Biochemist: The target is a response regulator receiver protein from Pirellulaceae, possibly just one domain of it: MKSTVLFLSGDLIFASRVRAACESADKTFSLAGRLPEELNEDVGWVIVDLSTRNGVVAELMPTVSRVCPEARVVAYGPHVQVARLKGAREAGVPTVLTRGQFDAGLSSMFAD

The starting nanobody, numbered sequentially along the chain, is: QVQLVESGGGSVQAGGSLRLSCAASGSTEGLGDYGWFRQAPGKEREGVAALDDEDGLTYYADSVKGRFTVSLDNAKNTVYLQMNSLKPEDTALYYCAAAQDDGSTKDGDIAKVYWGQGTQVTVSA

In silico complex, binder last:
Amino acid sequence: MKSTVLFLSGDLIFASRVRAACESADKTFSLAGRLPEELNEDVGWVIVDLSTRNGVVAELMPTVSRVCPEARVVAYGPHVQVARLKGAREAGVPTVLTRGQFDAGLSSMFAD
Amino acid sequence: QVQLVESGGGSVQAGGSLRLSCAASGSTEGLGDYGWFRQAPGKEREGVAALDDEDGLTYYADSVKGRFTVSLDNAKNTVYLQMNSLKPEDTALYYCAAAQDDGSTKDGDIAKVYWGQGTQVTVSA
Repeated sequence: MKSTVLFLSGDLIFASRVRAACESADKTFSLAGRLPEELNEDVGWVIVDLSTRNGVVAELMPTVSRVCPEARVVAYGPHVQVARLKGAREAGVPTVLTRGQFDAGLSSMFAD
Repeated sequence: QVQLVESGGGSVQAGGSLRLSCAASGSTEGLGDYGWFRQAPGKEREGVAALDDEDGLTYYADSVKGRFTVSLDNAKNTVYLQMNSLKPEDTALYYCAAAQDDGSTKDGDIAKVYWGQGTQVTVSA
């Protein structure tokens, strides 16, 4: 059963790059505006684009703990949006990257 | 259902300009994030420009930065791509995409992405 990468972003052109990386790693790609409170699939990653979805950060880790506690959680954003990066770290997101860091690691991110 | 219809394509000489339009119709509540993509003959489809509904932020492929501008008229549910300083390598079929988060299902609503049929842009040397 393929694990799912749940990508929370409004940047549709970057989303197509993330989808390609998921397909290369044999992962299911799902685009969403928020982390759903009920999931019927195996979510292995939750990724948040802080430029377009910073508003989900406050409830992100509590919701992950309820619905997909084994998922790897990554937030990323432009390095100039210091407050958003800091806010994600303070909310307990275990991996917070600049957009450049996320992009540079994308081709190998979803390897088992 | 949402329908996206692109218009404004055509033929133009290098250095020219075109403005593409993408009008959304149907059940458009919750429609908000937009993207322009293109596919040239023999190439993979690539992202060109995106506009985030929440903050109005725009994103561009490196190959078009400074030449293309994406914008949105919310009252008309129409997204535009202004293409200036066109080059022969901009020749492609241009597609509009839009994401809708209706937020209404208890299954944890996955954004629905809609695509237009495309409008041809041809730039001659």

Structural biologist: All structures and binding outcomes here are computed predictions, not measurements.

Biochemist: What does D101H/A111W do in the nanobody's CDR3?

Structural biologist: The starting design has no reliable pose, so neither Asp101 nor Ala111 has known partners. The mutant ranks about the same and is just as hard to place. We keep the start as the working design.

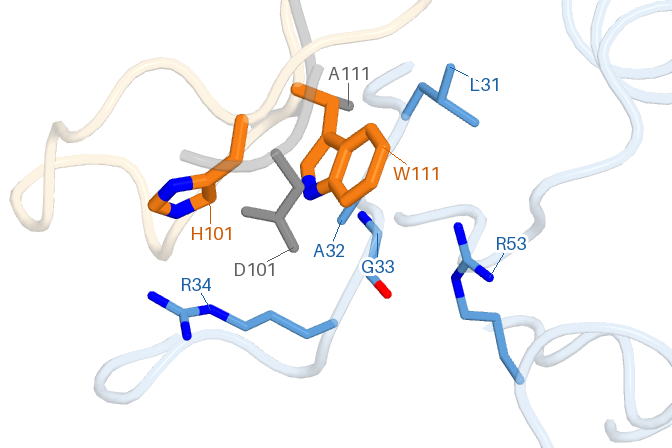
D101H/A111W near target Leu31, Arg34 and Arg53, with old side chains gray, new ones orange and target residues blue. These views use one predicted model apiece and draw its polar contacts as dashes; the text goes by what most predictions agree on, which may be fewer bonds.

Biochemist: And D109G, also in CDR3?

Structural biologist: Asp109 has no contacts we can trust either. This mutant ranks higher and becomes the working design. Gly109 brushes target Ala32, Gly33 and Pro36, so losing the side chain may let the loop lie closer.

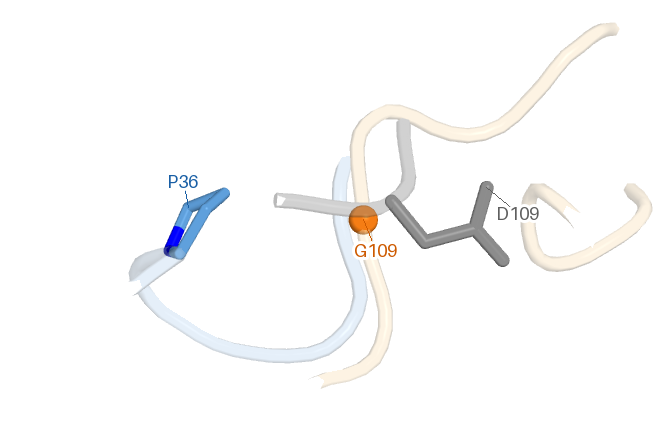
D109G beside target Pro36.

Biochemist: What about Y59D in CDR2?

Structural biologist: Tyr59 rests against target Asp11, Ile13 and Thr52. Predicted binding is much weaker, and the pose becomes uncertain. Aspartate probably gives up nonpolar contact while bringing a negative charge toward target Asp11.

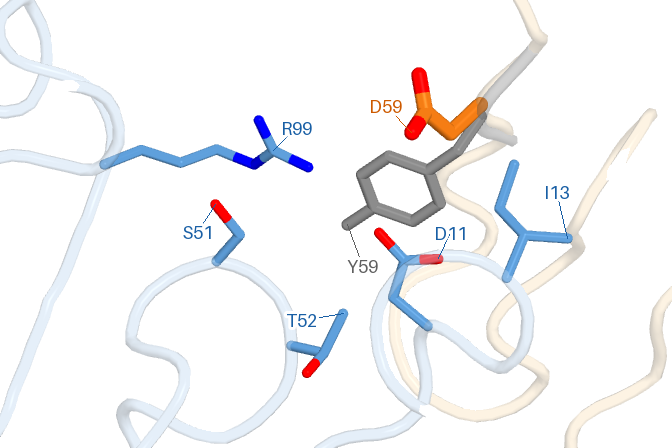
Y59D laid onto the earlier pose, near target Asp11, Ile13 and Thr52.

Biochemist: How does D52N fare, in the same loop?

Structural biologist: Asp52 contacts target Thr52 and forms a salt bridge with target Arg53. The mutant ranks far lower, with no dependable pose. The amide cannot keep that charge pairing, though this alone need not explain the drop.

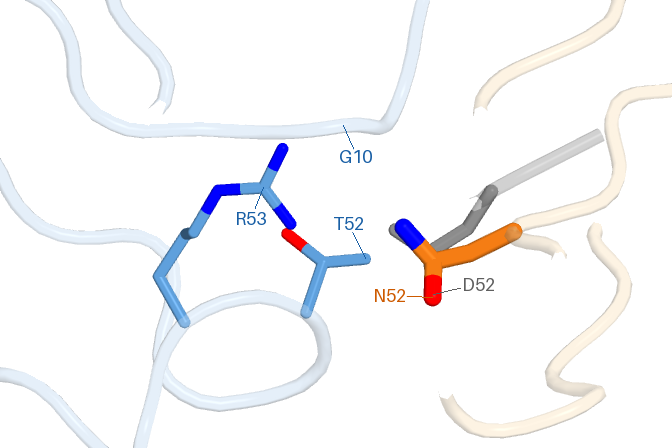
D52N with target Gly10, Thr52 and Arg53.

Biochemist: What happens with D33S in CDR1?

Structural biologist: Asp33 lies against target Gly10 and also pairs with Arg53. Predicted binding weakens, and the nanobody's placement is unclear. Serine is short and neutral, so the lost salt bridge is a plausible cause.

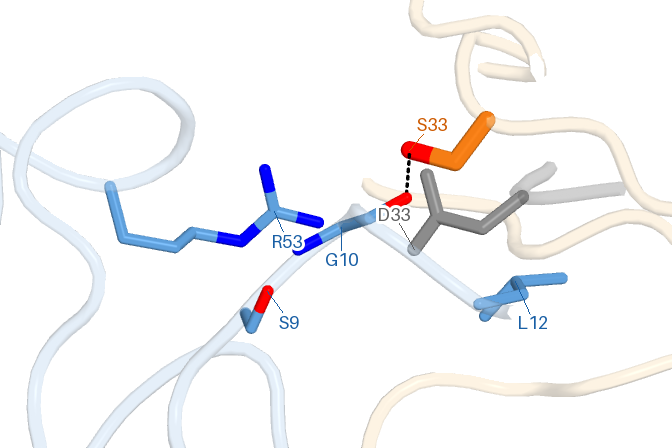
D33S near target Gly10, Leu12 and Arg53.

Biochemist: And reversing a CDR2 charge with D55R?

Structural biologist: Asp55 only grazes target Ser51. The replacement ranks much lower and leaves no trustworthy pose. So faint a contact explains little, although arginine might be repelled by the target's nearby Arg53 and Arg84.

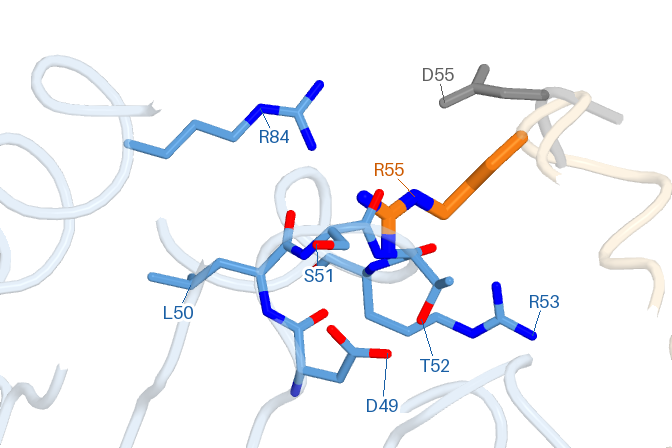
D55R laid onto the earlier pose, near target Ser51, Arg53 and Arg84.

Biochemist: What does G35D do in CDR1?

Structural biologist: Gly35 makes slight contact with target Leu12. Predicted binding is far weaker, and the pose is unresolved. There may be no room for a side chain, particularly a charged one next to leucine.

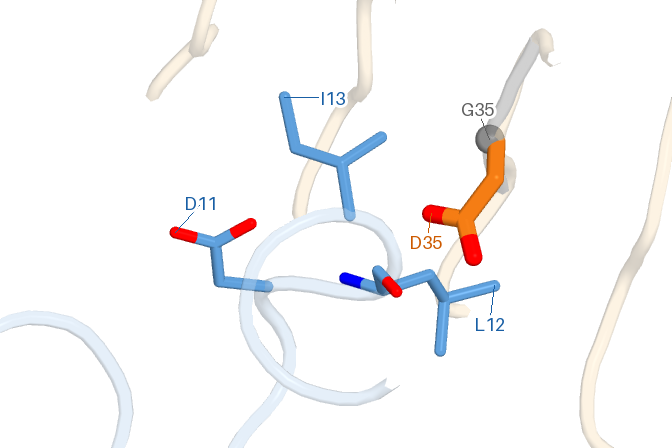
G35D laid onto the earlier pose, beside target Asp11, Leu12 and Ile13.

Biochemist: And next door, Y34M?

Structural biologist: Tyr34 also just skims target Leu12. This mutant falls far down the ranking and cannot be placed reliably. The contacts don't account for that; perhaps the ring supports the nanobody's own loop.

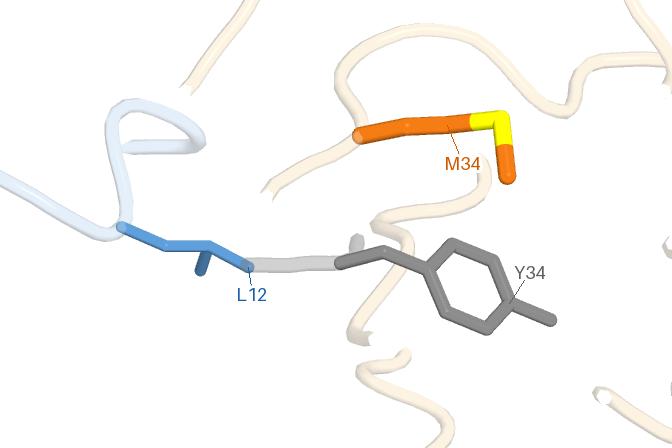
Y34M beside target Leu12.

Biochemist: What about the pair G35M/Y59R?

Structural biologist: Gly35 is at the edge of target Leu12, while Tyr59 covers target Asp11, Ile13 and Thr52. Together the replacements rank far lower, without a credible pose. Crowding at 35 would fit the G35D result, but either change could be responsible.

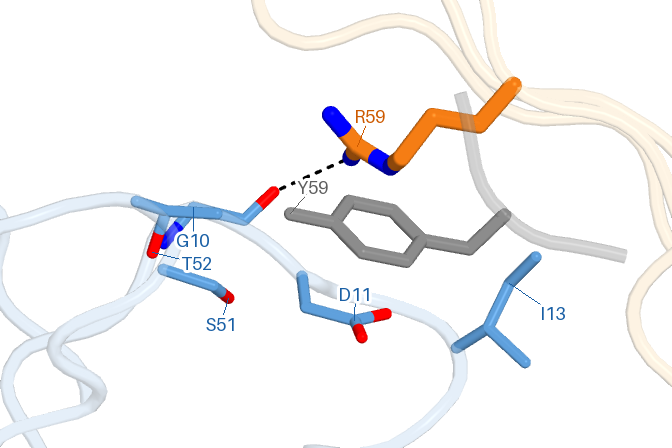
Y59R near target Asp11, Ile13 and Thr52.

Biochemist: How about a larger side chain in CDR2, with L51F?

Structural biologist: Leu51 lightly touches target Gly10. The ranking is essentially unchanged, so leucine stays. Phe51 makes the same faint contact, and the nanobody's Asp52 now meets Gly10 too, but the ring seems to add little.

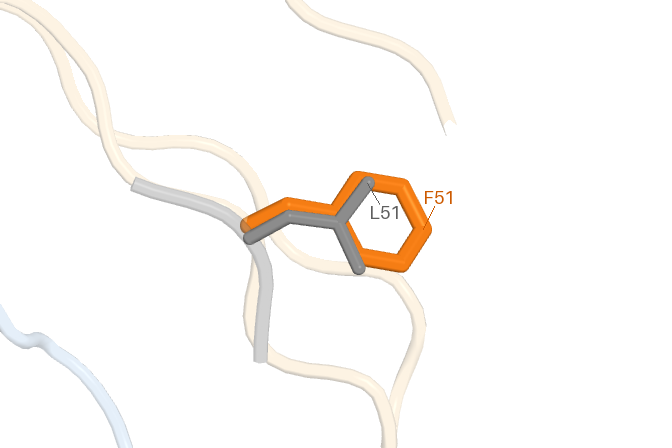
L51F, with no target residue close enough to be drawn.

Biochemist: What does D33E do, given that it keeps the charge?

Structural biologist: Asp33 has its contact with target Gly10 and its salt bridge to Arg53. With glutamate, predicted binding is much weaker and the pose is in doubt. Taken with D33S, this suggests that both the charge and its reach matter.

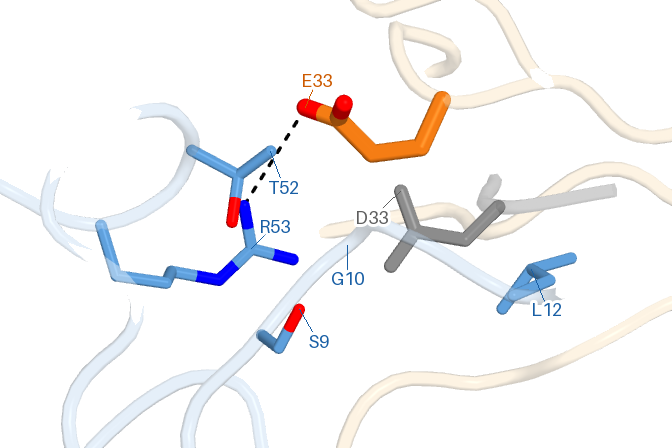
D33E near target Gly10, Leu12 and Arg53.

Biochemist: And V113E in CDR3?

Structural biologist: Val113 only just reaches target Leu31. Predicted binding is stronger, and Glu113 joins Gly109 in the working design. It forms a salt bridge with Arg19 on a target helix and lies against Leu31. Its length probably allows both, with the carbon stem on the leucine and the charged tip at the arginine.

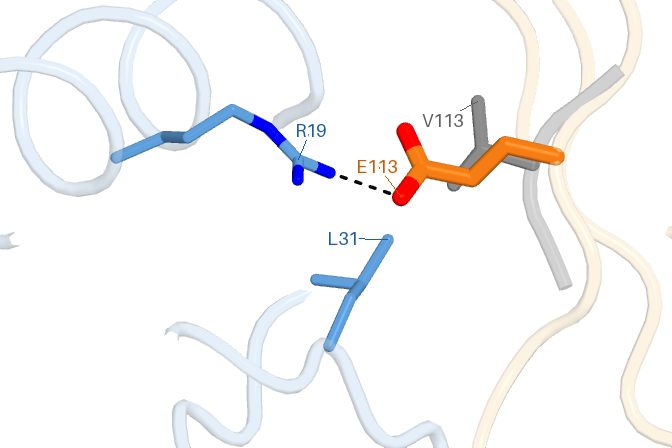
V113E with target Arg19 and Leu31.

Biochemist: What comes of I110L, in the same loop?

Structural biologist: Ile110 brushes target Leu6, Ser30, Leu31 and Ala32. The mutant ranks about level and isn't kept. Leu110 settles against target Pro36 instead, apparently trading one modest contact patch for another.

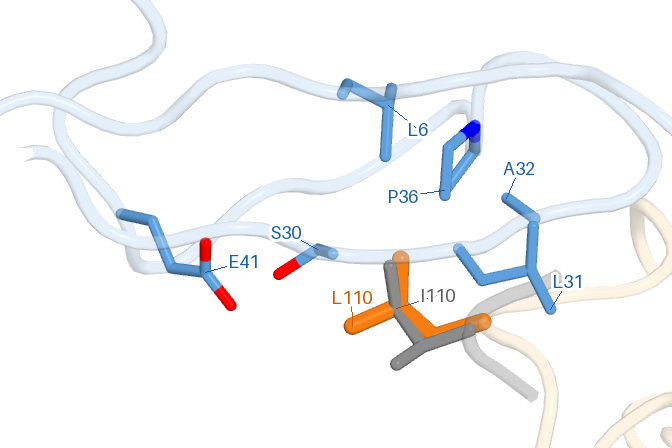
I110L near target Leu6, Leu31, Ala32 and Pro36.

Biochemist: And the opposite swap in CDR2, L57I?

Structural biologist: Leu57 sits against target Ser51. Predicted binding hardly changes, and we keep leucine. Ile57 touches Ser51 more lightly, suggesting that the exact fit here matters little.

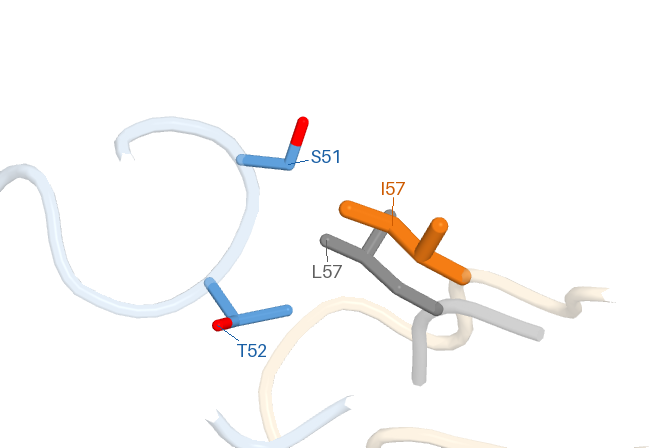
L57I beside target Ser51 and Thr52.

Biochemist: What happens with Y59I?

Structural biologist: In the current working design, Tyr59 contacts target Asp11 and Thr52. The rank stays about the same, so tyrosine remains. Ile59 touches only Asp11, and the nanobody's Ala50 loses its contact with that residue. Evidently a ring isn't essential, and a nonpolar side chain can serve where aspartate did not.

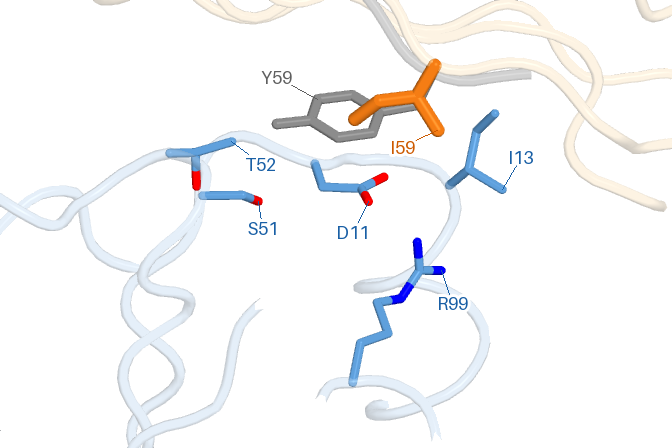
Y59I near target Asp11, Ile13 and Thr52.

Biochemist: What about D52S?

Structural biologist: Asp52 still meets target Thr52 and pairs with Arg53. This mutant ranks far higher and becomes the working design. Ser52 gives up the salt bridge but nestles against target Gly10 and Thr52. Elsewhere, the nanobody's Tyr59 gains contact with target Ile13, and its Thr105 with target Glu37.

The smaller residue may allow closer seating, which asparagine, about as large as aspartate, would not. That comparison is tentative because D52N predates Glu113, but the charge is clearly dispensable in this model.

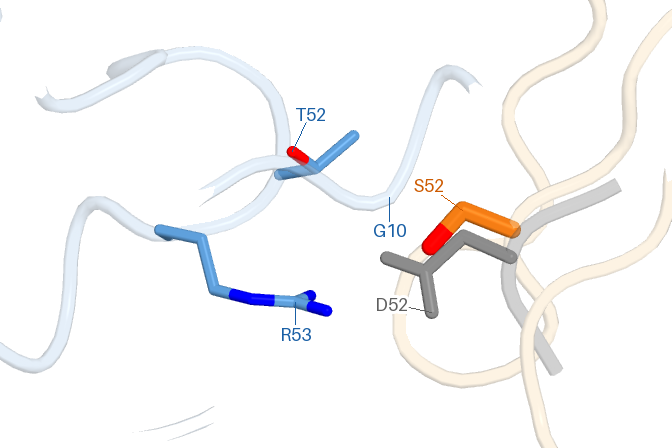
D52S with target Gly10, Thr52 and Arg53.

Biochemist: And S52H/Y59K together?

Structural biologist: Ser52 touches target Gly10 and Thr52. Tyr59 contacts target Asp11, Ile13 and Thr52 and hydrogen-bonds to Ser51. Predicted binding is about the same, and neither replacement is kept.

His52 loses Gly10 but stays against Thr52 and hydrogen-bonds to its backbone. Lys59 retains Asp11 while approaching the like charge of target Arg99. Gains and losses may cancel, and since histidine is tolerated in this pair, size cannot be the whole story at 52.

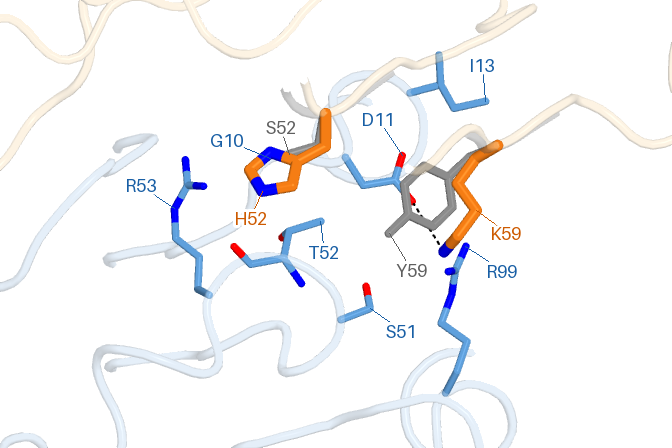
S52H/Y59K near target Asp11, Thr52 and Arg99.

Biochemist: How does Y59F/A111S fare?

Structural biologist: Tyr59 has those same contacts, including the hydrogen bond to target Ser51. Ala111 in CDR3 lies against target Leu31, and their backbones share a hydrogen bond. The pair ranks higher, so both enter the working design.

Phe59 keeps Asp11 and Thr52 but loses Ile13 and the Ser51 bond. Ser111 preserves both Leu31 interactions and adds a hydrogen bond to the backbone of target Gly33. That could help secure CDR3, though neither replacement appears alone to settle the credit.

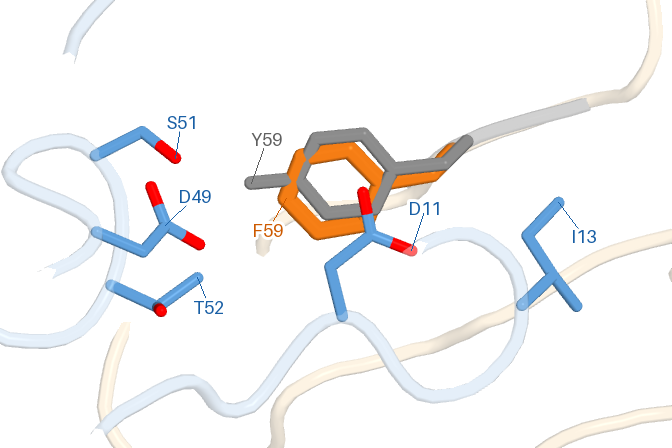
Y59F near target Asp11, Ile13, Ser51 and Thr52.

Biochemist: What about G108W/I110F in CDR3?

Structural biologist: Gly108 grazes target Arg34 and Pro36, and Ile110 grazes target Leu6, Leu31 and Ala32. The ranking barely moves, so the working design stands.

Trp108 spreads across target Leu6, Pro36, Glu38, Leu39, Asn40, Val43, Val67 and Cys68, and hydrogen-bonds to the Glu38 backbone. Phe110 meets target Leu6 and Ser30. The contacts don't explain why so much added surface brings no predicted gain.

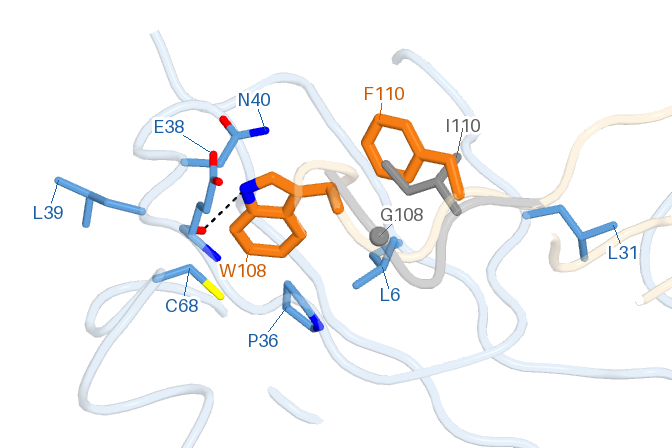
G108W/I110F with the old binder laid onto the new pose, near target Leu6, Pro36, Glu38 and Leu39.

Biochemist: Which design is best overall?

Structural biologist: The one carrying D52S/Y59F/D109G/A111S/V113E, which ranks far above the start and has a confidently predicted interface: QVQLVESGGGSVQAGGSLRLSCAASGSTEGLGDYGWFRQAPGKEREGVAALSDEDGLTFYADSVKGRFTVSLDNAKNTVYLQMNSLKPEDTALYYCAAAQDDGSTKDGGISKEYWGQGTQVTVSA

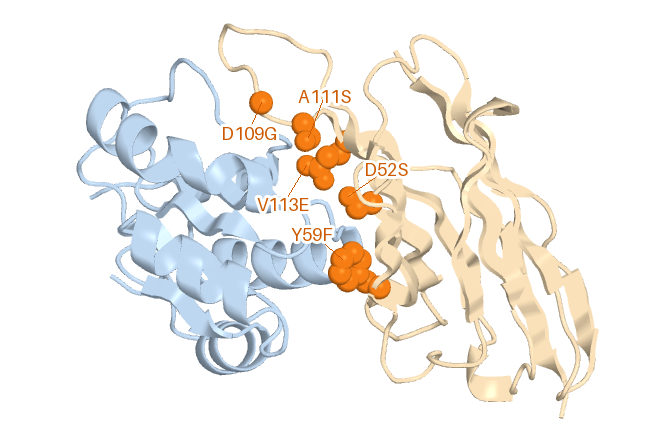
The whole final complex, target pale blue and binder pale orange, with side chains that differ from the start as orange spheres.

Biochemist: So what does this target want from a binder?

Structural biologist: The predictions favor covering two areas. The first is the target's Gly10 to Ser16 stretch together with its Ser51 to Arg53 segment. There the nanobody's Asp33 pairs with Arg53, and neither serine nor glutamate substitutes. Serine is the best single replacement at 52, and phenylalanine, tyrosine or isoleucine suits 59. The nanobody's Phe37 and Ala50 cover target Ile13, and its Ala99 meets target Leu12.

The second area runs from target Leu31 to Glu38 and holds CDR3. The predictions favor glycine at 109 and a small residue such as serine at 111, whose backbones hydrogen-bond to target Gly33 and Leu31, respectively. Opposite charges surround them: binder Glu113 with target Arg19, binder Asp101 with target Arg34, and binder Lys106 with target Glu38. The backbones of binder Gly103 and Ser104 also bond to Arg34.

On the nanobody, the models favor keeping Tyr34 and Gly35 and avoiding asparagine at 52, arginine at 55 and aspartate at 59. Extra bulk at 51, or at 108 and 110 together, brings no predicted benefit.